# An antibody Fv against ribosomal protein L7AE

The target was LSU ribosomal protein L7AE from unclassified Oscillospiraceae, possibly one domain of it: MTEEDKILRFIGLAMRAGKVVSGFDATVSAMRAGQCRLLILSKDISANTLNKLMDRAAECDDDQLAAYSFATARQLGDAIGRTDRAVLAITDEGFASKLAQMIEEIDDTKEIC

The starting binder, numbered sequentially along VH and along VL, was: VH: EVQLQQSGAELVKPGASVKLSCTASGFRIIHNSMHWVKQRPEKGLEWIGRIQAFFGLIKYDPKFQDKATITADTSSNTAYLQLSSLTSEDTAVYYCAGFHVIALQYWGQGTTLTVSS VL: DIQMTQSPASLSASVGETVTITCRASGNIDNRLAWYQQKQGKSPQLLVYNANNLADGVPSRFSGSGSGTQYSLKINSLQPEDFGSYYCQHNYNSPATFGGGTKLEIK

This is the structural model for those sequences.
């Protein structure tokens, strides 16, 4: 099992615990409500979707807003039992902290060159 | 292991400007906000502001709005704090700190700025 | 803007004693409160986040509590390494202000 697979399985656990919202509109709603602790964006997110998300994030005053690029939209959708998902919001600080740590560990490994 | 390495001590004259740097390793500043904190001798911590580089979002405490400029260079993984029109009130230790999801988890070693004629 | 009022400003205690430091927010911060320890000549270090969660590696003699606008840090059975300064900070919104600090000194 790859490290990416472990992260995807943990996202699935967070979803079953009711701590994940998915999709652009639901994510923006979570951000506006102050419920978003971590954004996970697929590496294949479109520029248009990313730019619209960045515009919405500029409307928020939340020091806890962190964002990571990880996986493909297909992988993220599969992890939470949905169709392709370019954007996930983690709404629980425990899940968010652990996921951020796990993704950072992969990023450090891949930064060798 | 995460490290935030700050630039060295500065001795400057009133009226000058200074640019302090904070280079992260083991922590990518594009993902999280980088904060700057002032501590005058024998005083507490004062929040200056932060930058969230992924979204290009910068916020300041109003009392530093005309004093401080926070920028980042994500390619060098470095945040900057520029202080303008220096006075003796700016003599302090300046910390950078990385907000990692929950709180300011990572702190630089601090940069001592002395403003003296 | 939310202001943090921290008390006491200084505190003398002996090794083995239990102390409590308090922090009051001028508005609701939804438990988004952190506590930091700063030893003389060193950078601050995170002790507690979200009011009541210990950061990794922090001894269990530290505990945080509170909700709404009232928060506390309790240190049971003080050790020599616990002396220094303590700060609360909210991270509910900007500016993410600090309390005025508490200097904990050996008696």
């Amino acid at each position: 099992m790859t490290e990416e697979d472990k992260i995807l399985r943990f996202i699935g656990l967070a979803m079953r615990a009711g701590k994940v919202v998915s999709g652009f509109d639901a994510t923006v709603s979570a951000m506006r409500a102050g419920q978003c602790r971590l954004l996970i964006l697929s590496k294949d997110i479109s520029a248009n979707t990313l730019n619209k998300l960045m515009d919405r994030a500029a409307e928020c005053d939340d020091d806890q807003l962190a964002a990571y690029s990880f996986a493909t939209a297909r992988q993220l959708g599969d992890a939470i039992g949905r169709t392709d998902r370019a954007v996930l919001a983690i709404t629980d600080e425990g899940f968010a902290s652990k996921l951020a740590q796990m993704i950072e560990e992969i990023d450090d490994t891949k930064e060798i060159c | 292991e995460v490290q935030l390495q700050q630039s060295g001590a500065e001795l400057v004259k009133p009226g000058a400007s200074v640019k302090l740097s904070c280079t992260a390793s083991g922590f990518r500043i594009i993902h999280n906000s980088m904060h700057w904190v002032k501590q005058r001798p024998e005083k507490g911590l004062e929040w200056i502001g932060r930058i969230q580089a992924f979204f290009g979002l910068i916020k300041y405490d109003p009392k530093f709005q005309d004093k401080a400029t926070i920028t980042a260079d994500t390619s060098s993984n470095t945040a900057y704090l520029q202080l303008s029109s220096l006075t003796s009130e700016d003599t302090a230790v300046y910390y950078c700190a990385g907000f990692h999801v929950i709180a300011l988890q990572y702190w630089g070693q601090g940069t001592t700025l002395t403003v003296s004629s | 803007d939310i202001q943090m009022t921290q008390s006491p400003a200084s505190l003398s205690a002996s090794v083995g004693e239990t102390v409590t430091i308090t922090c009051r927010a001028s508005g609701n911060i939804d438990n988004r409160l952190a506590w930091y320890q700063q030893k003389q000549g060193k950078s601050p270090q995170l002790l507690v986040y979200n009011a009541n969660n210990l950061a990794d590696g922090v001894p269990s003699r530290f505990s945080g509590s509170g909700s709404g606008t009232q928060y506390s840090l309790k240190i049971n059975s003080l050790q020599p390494e616990d002396f220094g300064s303590y700060y609360c900070q909210h991270n509910y919104n900007s500016p993410a202000t600090f309390g005025g600090g508490t200097k904990l000194e050996i008696k």

All structures and binding changes here were computed, not measured, and reflect how a prediction model judged each variant's interface.

## The CDR-H3 loop and neighboring VL

Step 1 combined VH isoleucine 102 to tyrosine with VL arginine 32 to lysine, and the predicted complex was far looser than with the starting design. VH Ile102 had only grazed the target, whereas tyrosine packed against target Glu93 and Ser97. VL Lys32 lost arginine's hold on target Gly34 and Gln64 while staying near the like-charged Arg37. Neither substitution could be blamed alone.

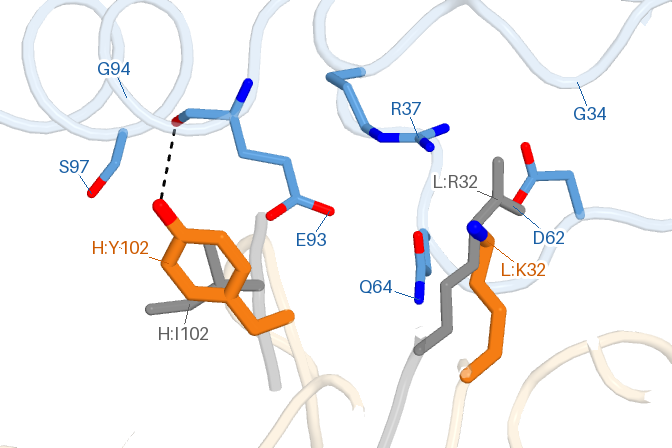
VH isoleucine 102 to tyrosine and VL arginine 32 to lysine near target Gly34, Arg37 and Glu93, with old side chains gray, new ones orange and target residues blue. In every panel, a dashed line is a polar contact in that particular model; the description keeps to bonds found in a majority of the models.

Step 2 paired VH phenylalanine 99 to tyrosine with VH histidine 100 to asparagine. Benchmarked against the current lead, still the starting design, it ranked lower for predicted binding. VH Tyr99 gained a hydrogen bond to target Gln64 but stopped packing on Asp63. VH His100 had packed against and hydrogen-bonded to target Glu104, while asparagine found no steady partner.

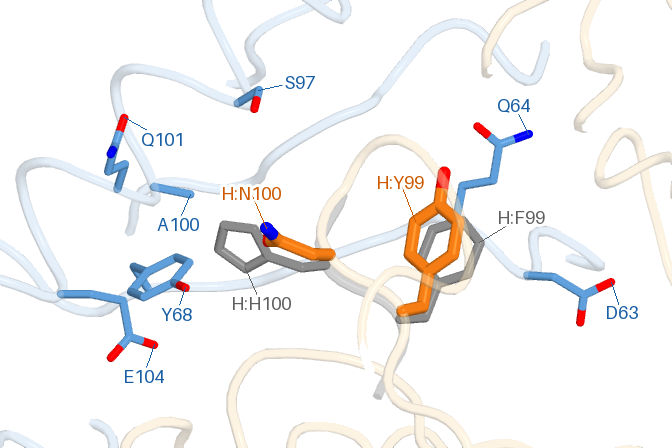
VH phenylalanine 99 to tyrosine and histidine 100 to asparagine, with target Asp63, Gln64 and Glu104.

## The CDR-H2 loop

Step 3 examined VH leucine 57 to arginine, and predicted binding was greatly diminished. Leucine had rested on target Ala57 and Ala58, and arginine instead hydrogen-bonded to the backbone of Ala57 and Cys60. A long, charged side chain probably made a poor cover for that small nonpolar surface.

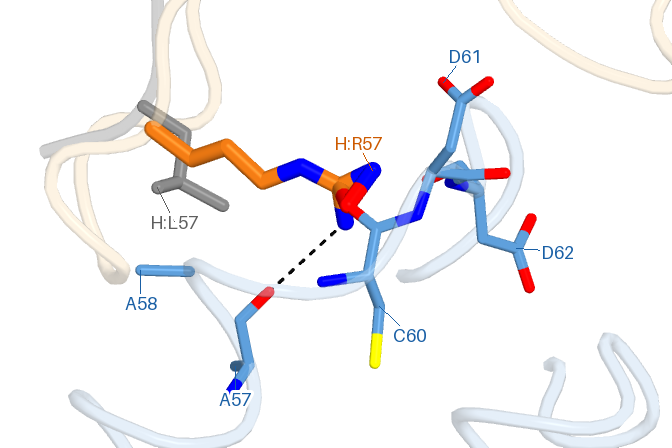
VH leucine 57 to arginine, with target Ala57, Ala58 and Cys60.

In step 4, put simply, VH phenylalanine 54 to asparagine made the modelled binder stick far less tightly. The ring had packed against target Leu41, Leu50 and Ala67, and without it the model could not place the binder reliably. A small polar amide was presumably no match for this hydrophobic patch.

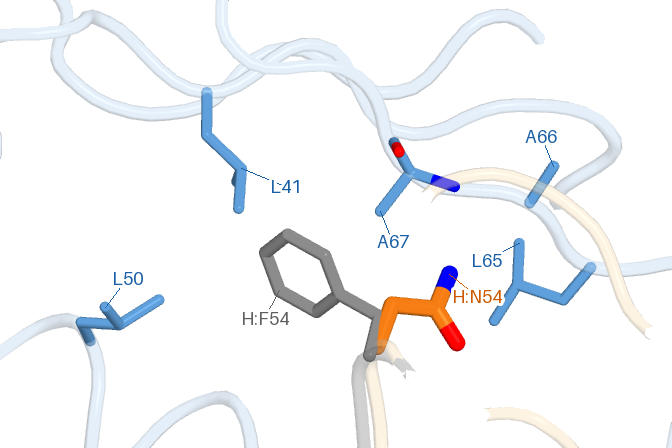
VH phenylalanine 54 to asparagine, with target Leu41, Leu50 and Ala67.

Step 5 joined VH phenylalanine 55 to lysine with VH phenylalanine 99 to tyrosine, and the model's guess was that binding weakened greatly. No trustworthy arrangement emerged. VH Phe55 had lain among target Leu39, Met54, Ala57, Leu65 and Ala67, so putting a charge there was the likelier culprit, though it was not tested alone.

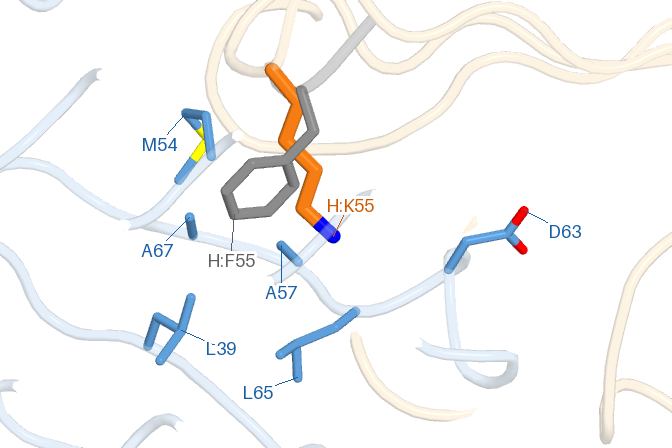
VH phenylalanine 55 to lysine, with target Leu39, Met54, Leu65 and Ala67.

Step 6 made VH phenylalanine 54 to histidine and VH isoleucine 102 to valine, giving a predicted complex much looser than the current lead's. The binder shifted, with VH His54 only brushing target Leu41 and Ser69, and VH Val102 scarcely reaching Glu93. Histidine's smaller, polar ring may have been inadequate, but the second substitution left the cause uncertain.

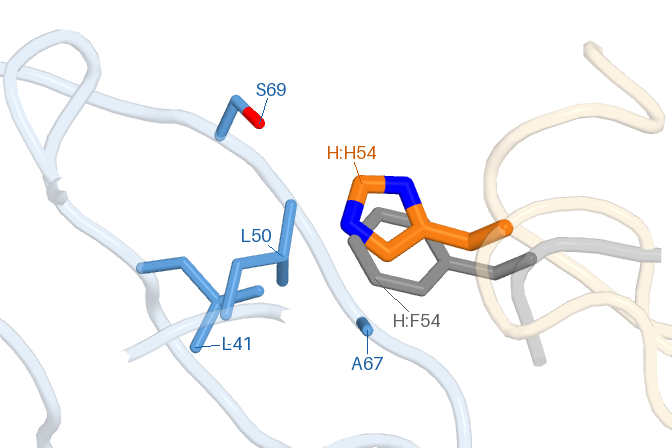
VH phenylalanine 54 to histidine, with target Leu41, Leu50, Ala67 and Ser69.

## CDR-H1 and the surrounding loops

Step 7 tried VH histidine 31 to tyrosine, which ranked below the current lead for predicted binding. Tyrosine kept the backbone-to-backbone hydrogen bond with target Ala67 and the bond to Asp107, and packed more widely, but lost histidine's additional bond to the Ala67 backbone. The bulkier ring may have fitted awkwardly against the target's strand.

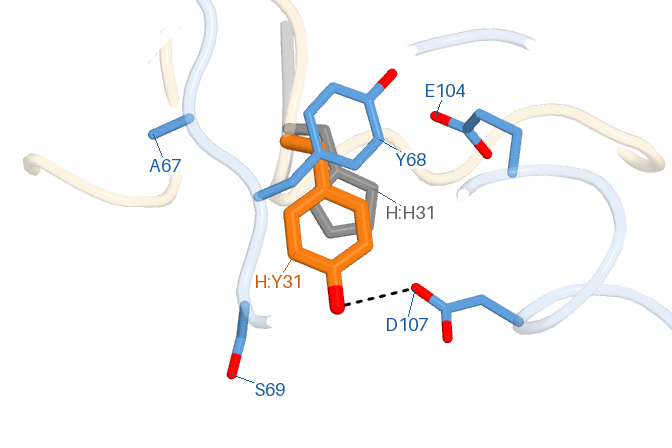
VH histidine 31 to tyrosine, with target Ala67, Tyr68, Ser69 and Asp107.

Step 8 examined VH leucine 57 to phenylalanine together with VL serine 94 to arginine, and predicted binding fell sharply. The model found no convincing placement. VH Leu57 had covered target Ala57 and Ala58, and VL Ser94 had hydrogen-bonded to Asp61 and Asp63. Either larger replacement might have crowded its site.

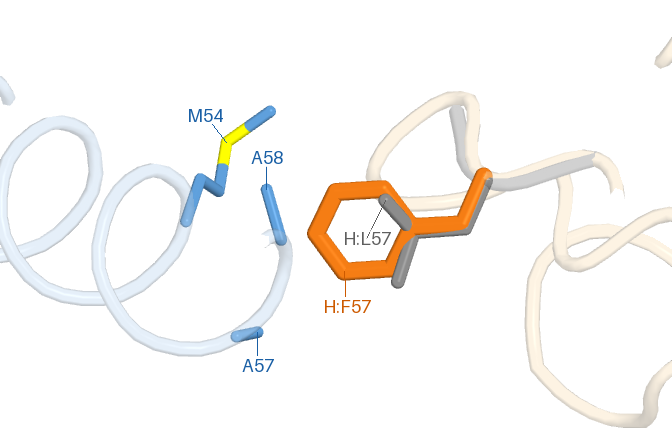
VH leucine 57 to phenylalanine, with the variant laid onto the earlier design's pose beside target Met54, Ala57 and Ala58.

In step 9, VH histidine 100 to asparagine, now alone, made the modelled binder stick less tightly. Asparagine gave up the packing and hydrogen bond with target Glu104 and only skimmed Ser97, which VH Val101 no longer packed against. The shorter side chain apparently covered too little of this helix, which could also have accounted for step 2.

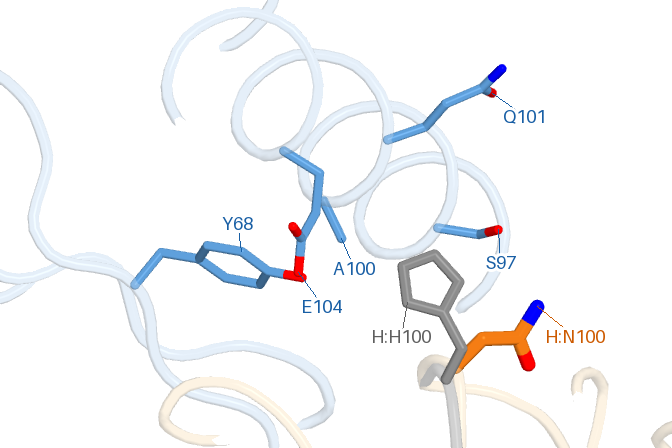
VH histidine 100 to asparagine, with target Ser97, Ala100 and Glu104.

Step 10 made VH histidine 31 to serine, which was predicted to strengthen binding and became the current lead. Serine kept histidine's bonds to the target Ala67 backbone and its packing on Tyr68, while dropping the bond to Asp107. VH Arg28 gained contacts with target Ile103 and Glu104, and VH His100 let go of Glu104. Together with step 7, this suggested that a small side chain let the loop settle more comfortably.

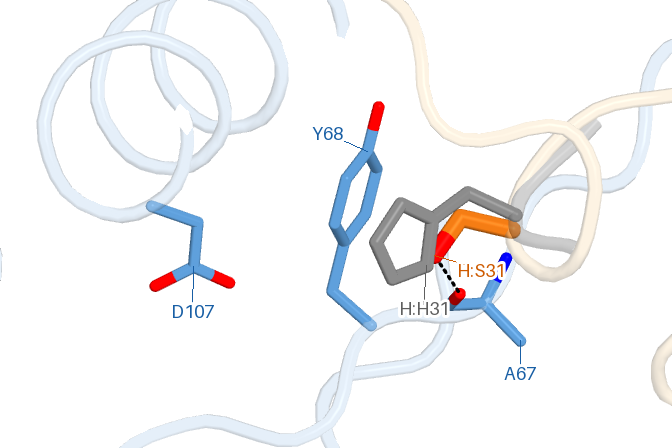
VH histidine 31 to serine, with target Ala67, Tyr68 and Asp107.

## The CDR-H3 tip, the hydrophobic patch and the acidic loop

Step 11 introduced VH isoleucine 102 to proline, and the predicted complex was tighter than the current lead's, so proline was carried forward alongside VH Ser31. Both residues packed on target Glu93, so the local contact explained little. VH His100 gained a hydrogen bond to target Ser97, and proline may have steadied the loop in a useful shape.

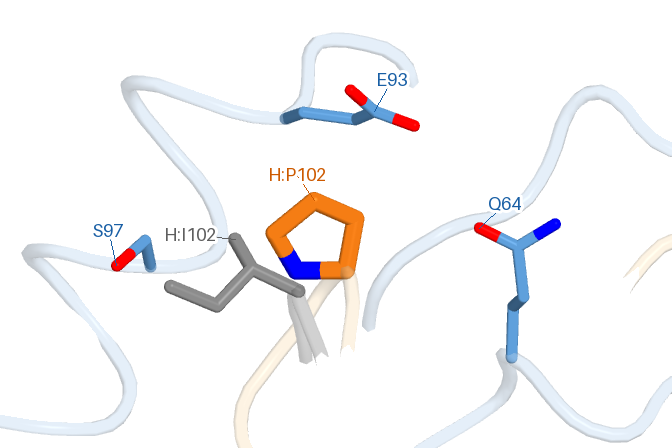
VH isoleucine 102 to proline, with target Gln64, Glu93 and Ser97.

Step 12 tested VH phenylalanine 54 to leucine, which ranked lower than the current lead for predicted binding. Where the ring had packed on target Leu41 and Ala67, leucine made only glancing contact with them and Met54. Being hydrophobic was apparently not enough, and the site seemed to need a broad nonpolar ring.

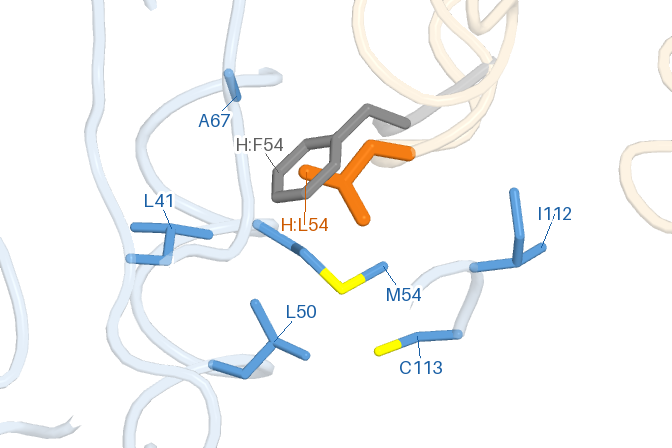
VH phenylalanine 54 to leucine, with target Leu41, Met54 and Ala67.

Step 13 examined VL serine 94 to histidine, and predicted binding was diminished. Serine had hydrogen-bonded to target Asp63, while histidine bonded to and packed on both Asp61 and Asp63. However, VH Val101 lost its packing on target Ala96 and Ser97, and VL Asn91 its packing on Gln64. The larger residue may have gained locally by pushing other loops away.

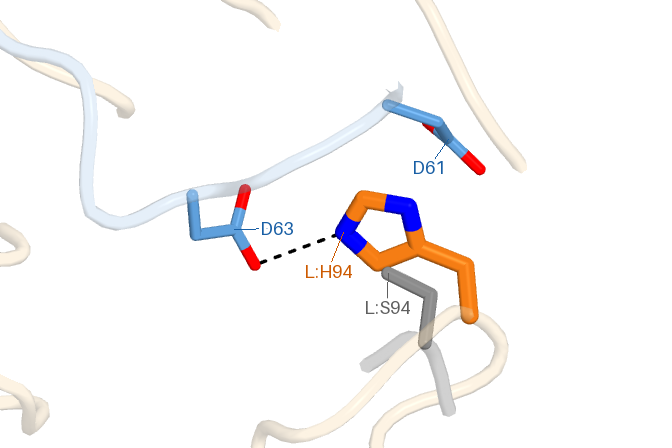
VL serine 94 to histidine, with target Asp61 and Asp63.

In step 14, VH glutamine 52 to arginine plus VH valine 101 to isoleucine made the modelled binder stick more tightly, and both joined the current lead. VH Arg52 kept glutamine's hydrogen bond to the target Leu65 backbone, adding one to the Asp62 backbone and a salt bridge with Asp61. VH Ile101 retained target Ala96 and Ser97, traded Arg37 for Leu38, Ala66 and Glu93, and hydrogen-bonded to Ser97 through its backbone. Both complementary charge and fuller packing were plausible causes, and the credit could not be divided.

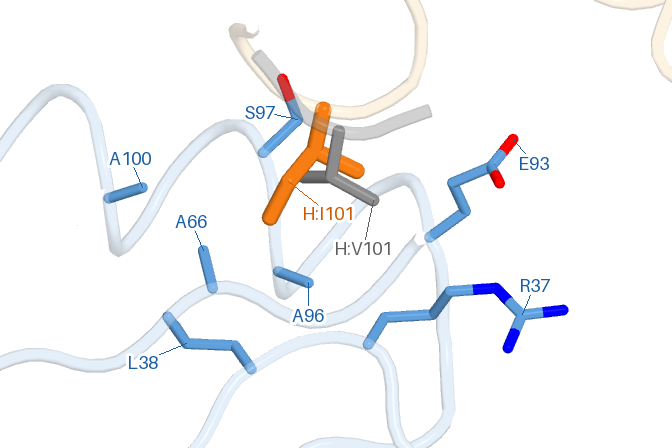
VH valine 101 to isoleucine, with target Leu38, Ala66, Ala96 and Ser97.

## The rim and the core of the interface

Step 15 made VH isoleucine 30 to arginine, and the model's guess was much weaker binding. Isoleucine had only brushed target Ile112, and arginine made no lasting contact. Farther away, VL Asn91 and VL Ser94 lost hydrogen bonds to target Gln64 and Asp63. The local contacts did not explain so large a drop.

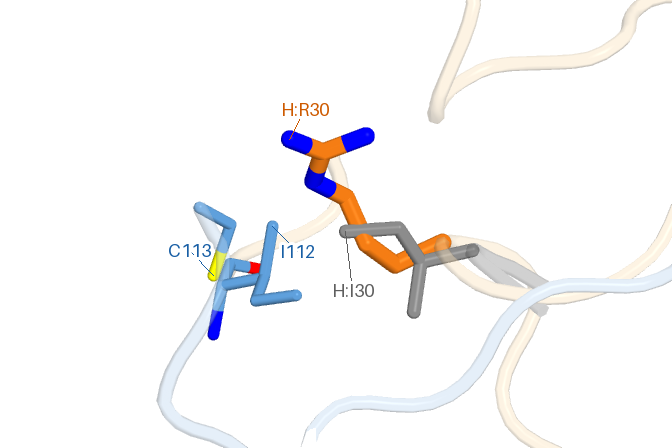
VH isoleucine 30 to arginine, with target Ile112 and Cys113.

Step 16 tried VL arginine 32 to lysine alone, and the predicted complex was about as tight as that of the current lead, which was retained. Both residues formed a salt bridge with target Glu93 while lying near Arg37, so either positive side chain seemed to serve. This cast suspicion on VH Tyr102 in step 1, although VL Arg32 had made different contacts then.

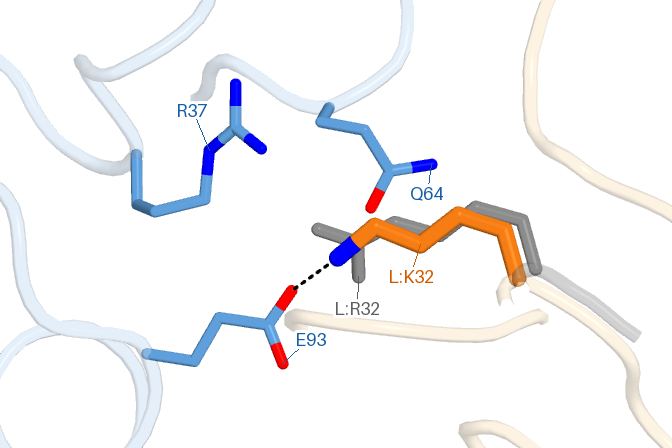
VL arginine 32 to lysine, with target Arg37, Gln64 and Glu93.

Step 17 combined VH phenylalanine 54 to tyrosine with VH leucine 57 to proline, and ranked far below the current lead for predicted binding. The model could not dock it with confidence. VH Phe54 had packed on target Leu41, Leu50, Ala67 and Ile112, and VH Leu57 on Ala58 and Asp61. A hydroxyl in the nonpolar patch, a loop distorted by proline, or both could have been responsible.

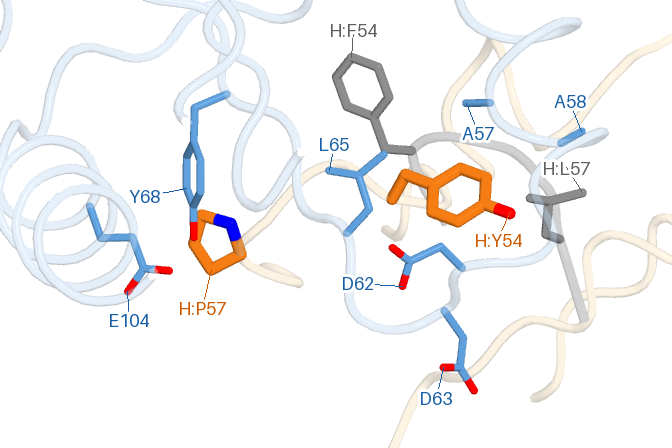
VH phenylalanine 54 to tyrosine and leucine 57 to proline, with target Ala57, Ala58 and Leu65.

Step 18 examined VH histidine 100 to phenylalanine, which left predicted binding essentially unaffected and was not kept. Phenylalanine lost the hydrogen bond to target Ser97, retained packing on Ala100 and Gln101, and reached Glu104. Set beside the asparagine result, this suggested that a ring lying against the helix mattered more than a particular hydrogen bond.

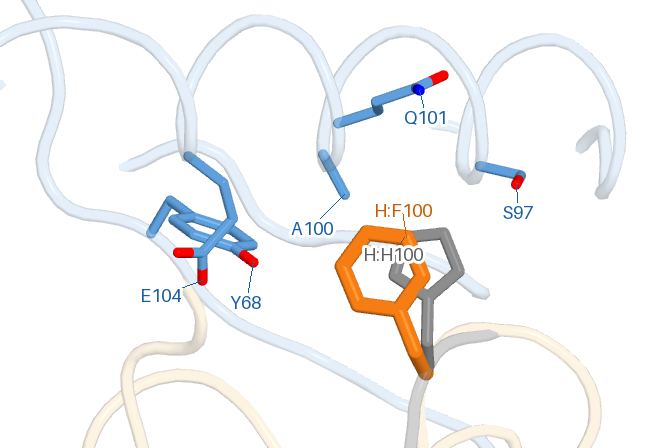
VH histidine 100 to phenylalanine, with target Ser97, Ala100, Gln101 and Glu104.

## The whole interface

The best design came from step 14 and carried VH Ser31, Arg52, Ile101 and Pro102, with VL unchanged. Its interface was modelled with confidence, and its predicted binding was far better than at the start.

Its sequence was: VH: EVQLQQSGAELVKPGASVKLSCTASGFRIISNSMHWVKQRPEKGLEWIGRIRAFFGLIKYDPKFQDKATITADTSSNTAYLQLSSLTSEDTAVYYCAGFHIPALQYWGQGTTLTVSS VL: DIQMTQSPASLSASVGETVTITCRASGNIDNRLAWYQQKQGKSPQLLVYNANNLADGVPSRFSGSGSGTQYSLKINSLQPEDFGSYYCQHNYNSPATFGGGTKLEIK

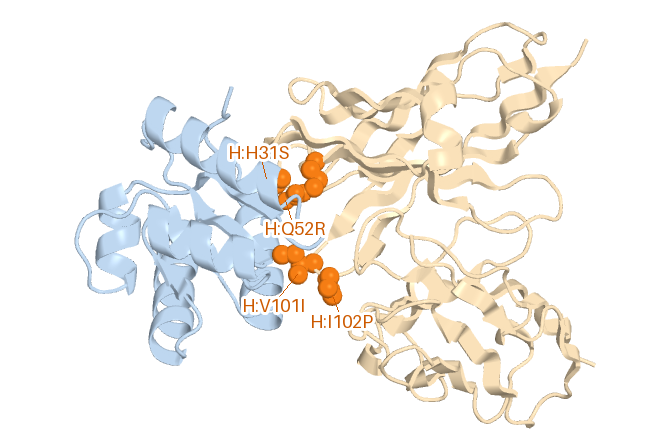
The whole final complex, with the target pale blue, the binder pale orange and side chains differing from the start as orange spheres.

The predictions favored a hydrophobic core, with VH Phe54 and Phe55 covering target Leu39, Leu41, Leu50, Met54 and Ala67, and VH Leu57 beside Ala58. They favored a small residue at VH 31, whose backbone paired with target Ala67. Against the helix from target Glu93 to Glu104, they favored a ring at VH 100, a branched nonpolar side chain at VH 101 and proline at VH 102. Positive charges met the acidic rim: VH Arg50 and Arg52 at target Asp61 and Asp63, VH Arg28 at Glu104, and arginine or lysine at VL 32 beside Glu93.

The predictions disfavored replacing VH Phe54, putting charge into the hydrophobic core, introducing arginine at VH 30, shortening VH 100 to asparagine, and adding bulk at VH 31 or VL 94. Extra local contacts were no guarantee of better predicted binding, and the favored design had side chains whose size and chemistry matched their patch of the target.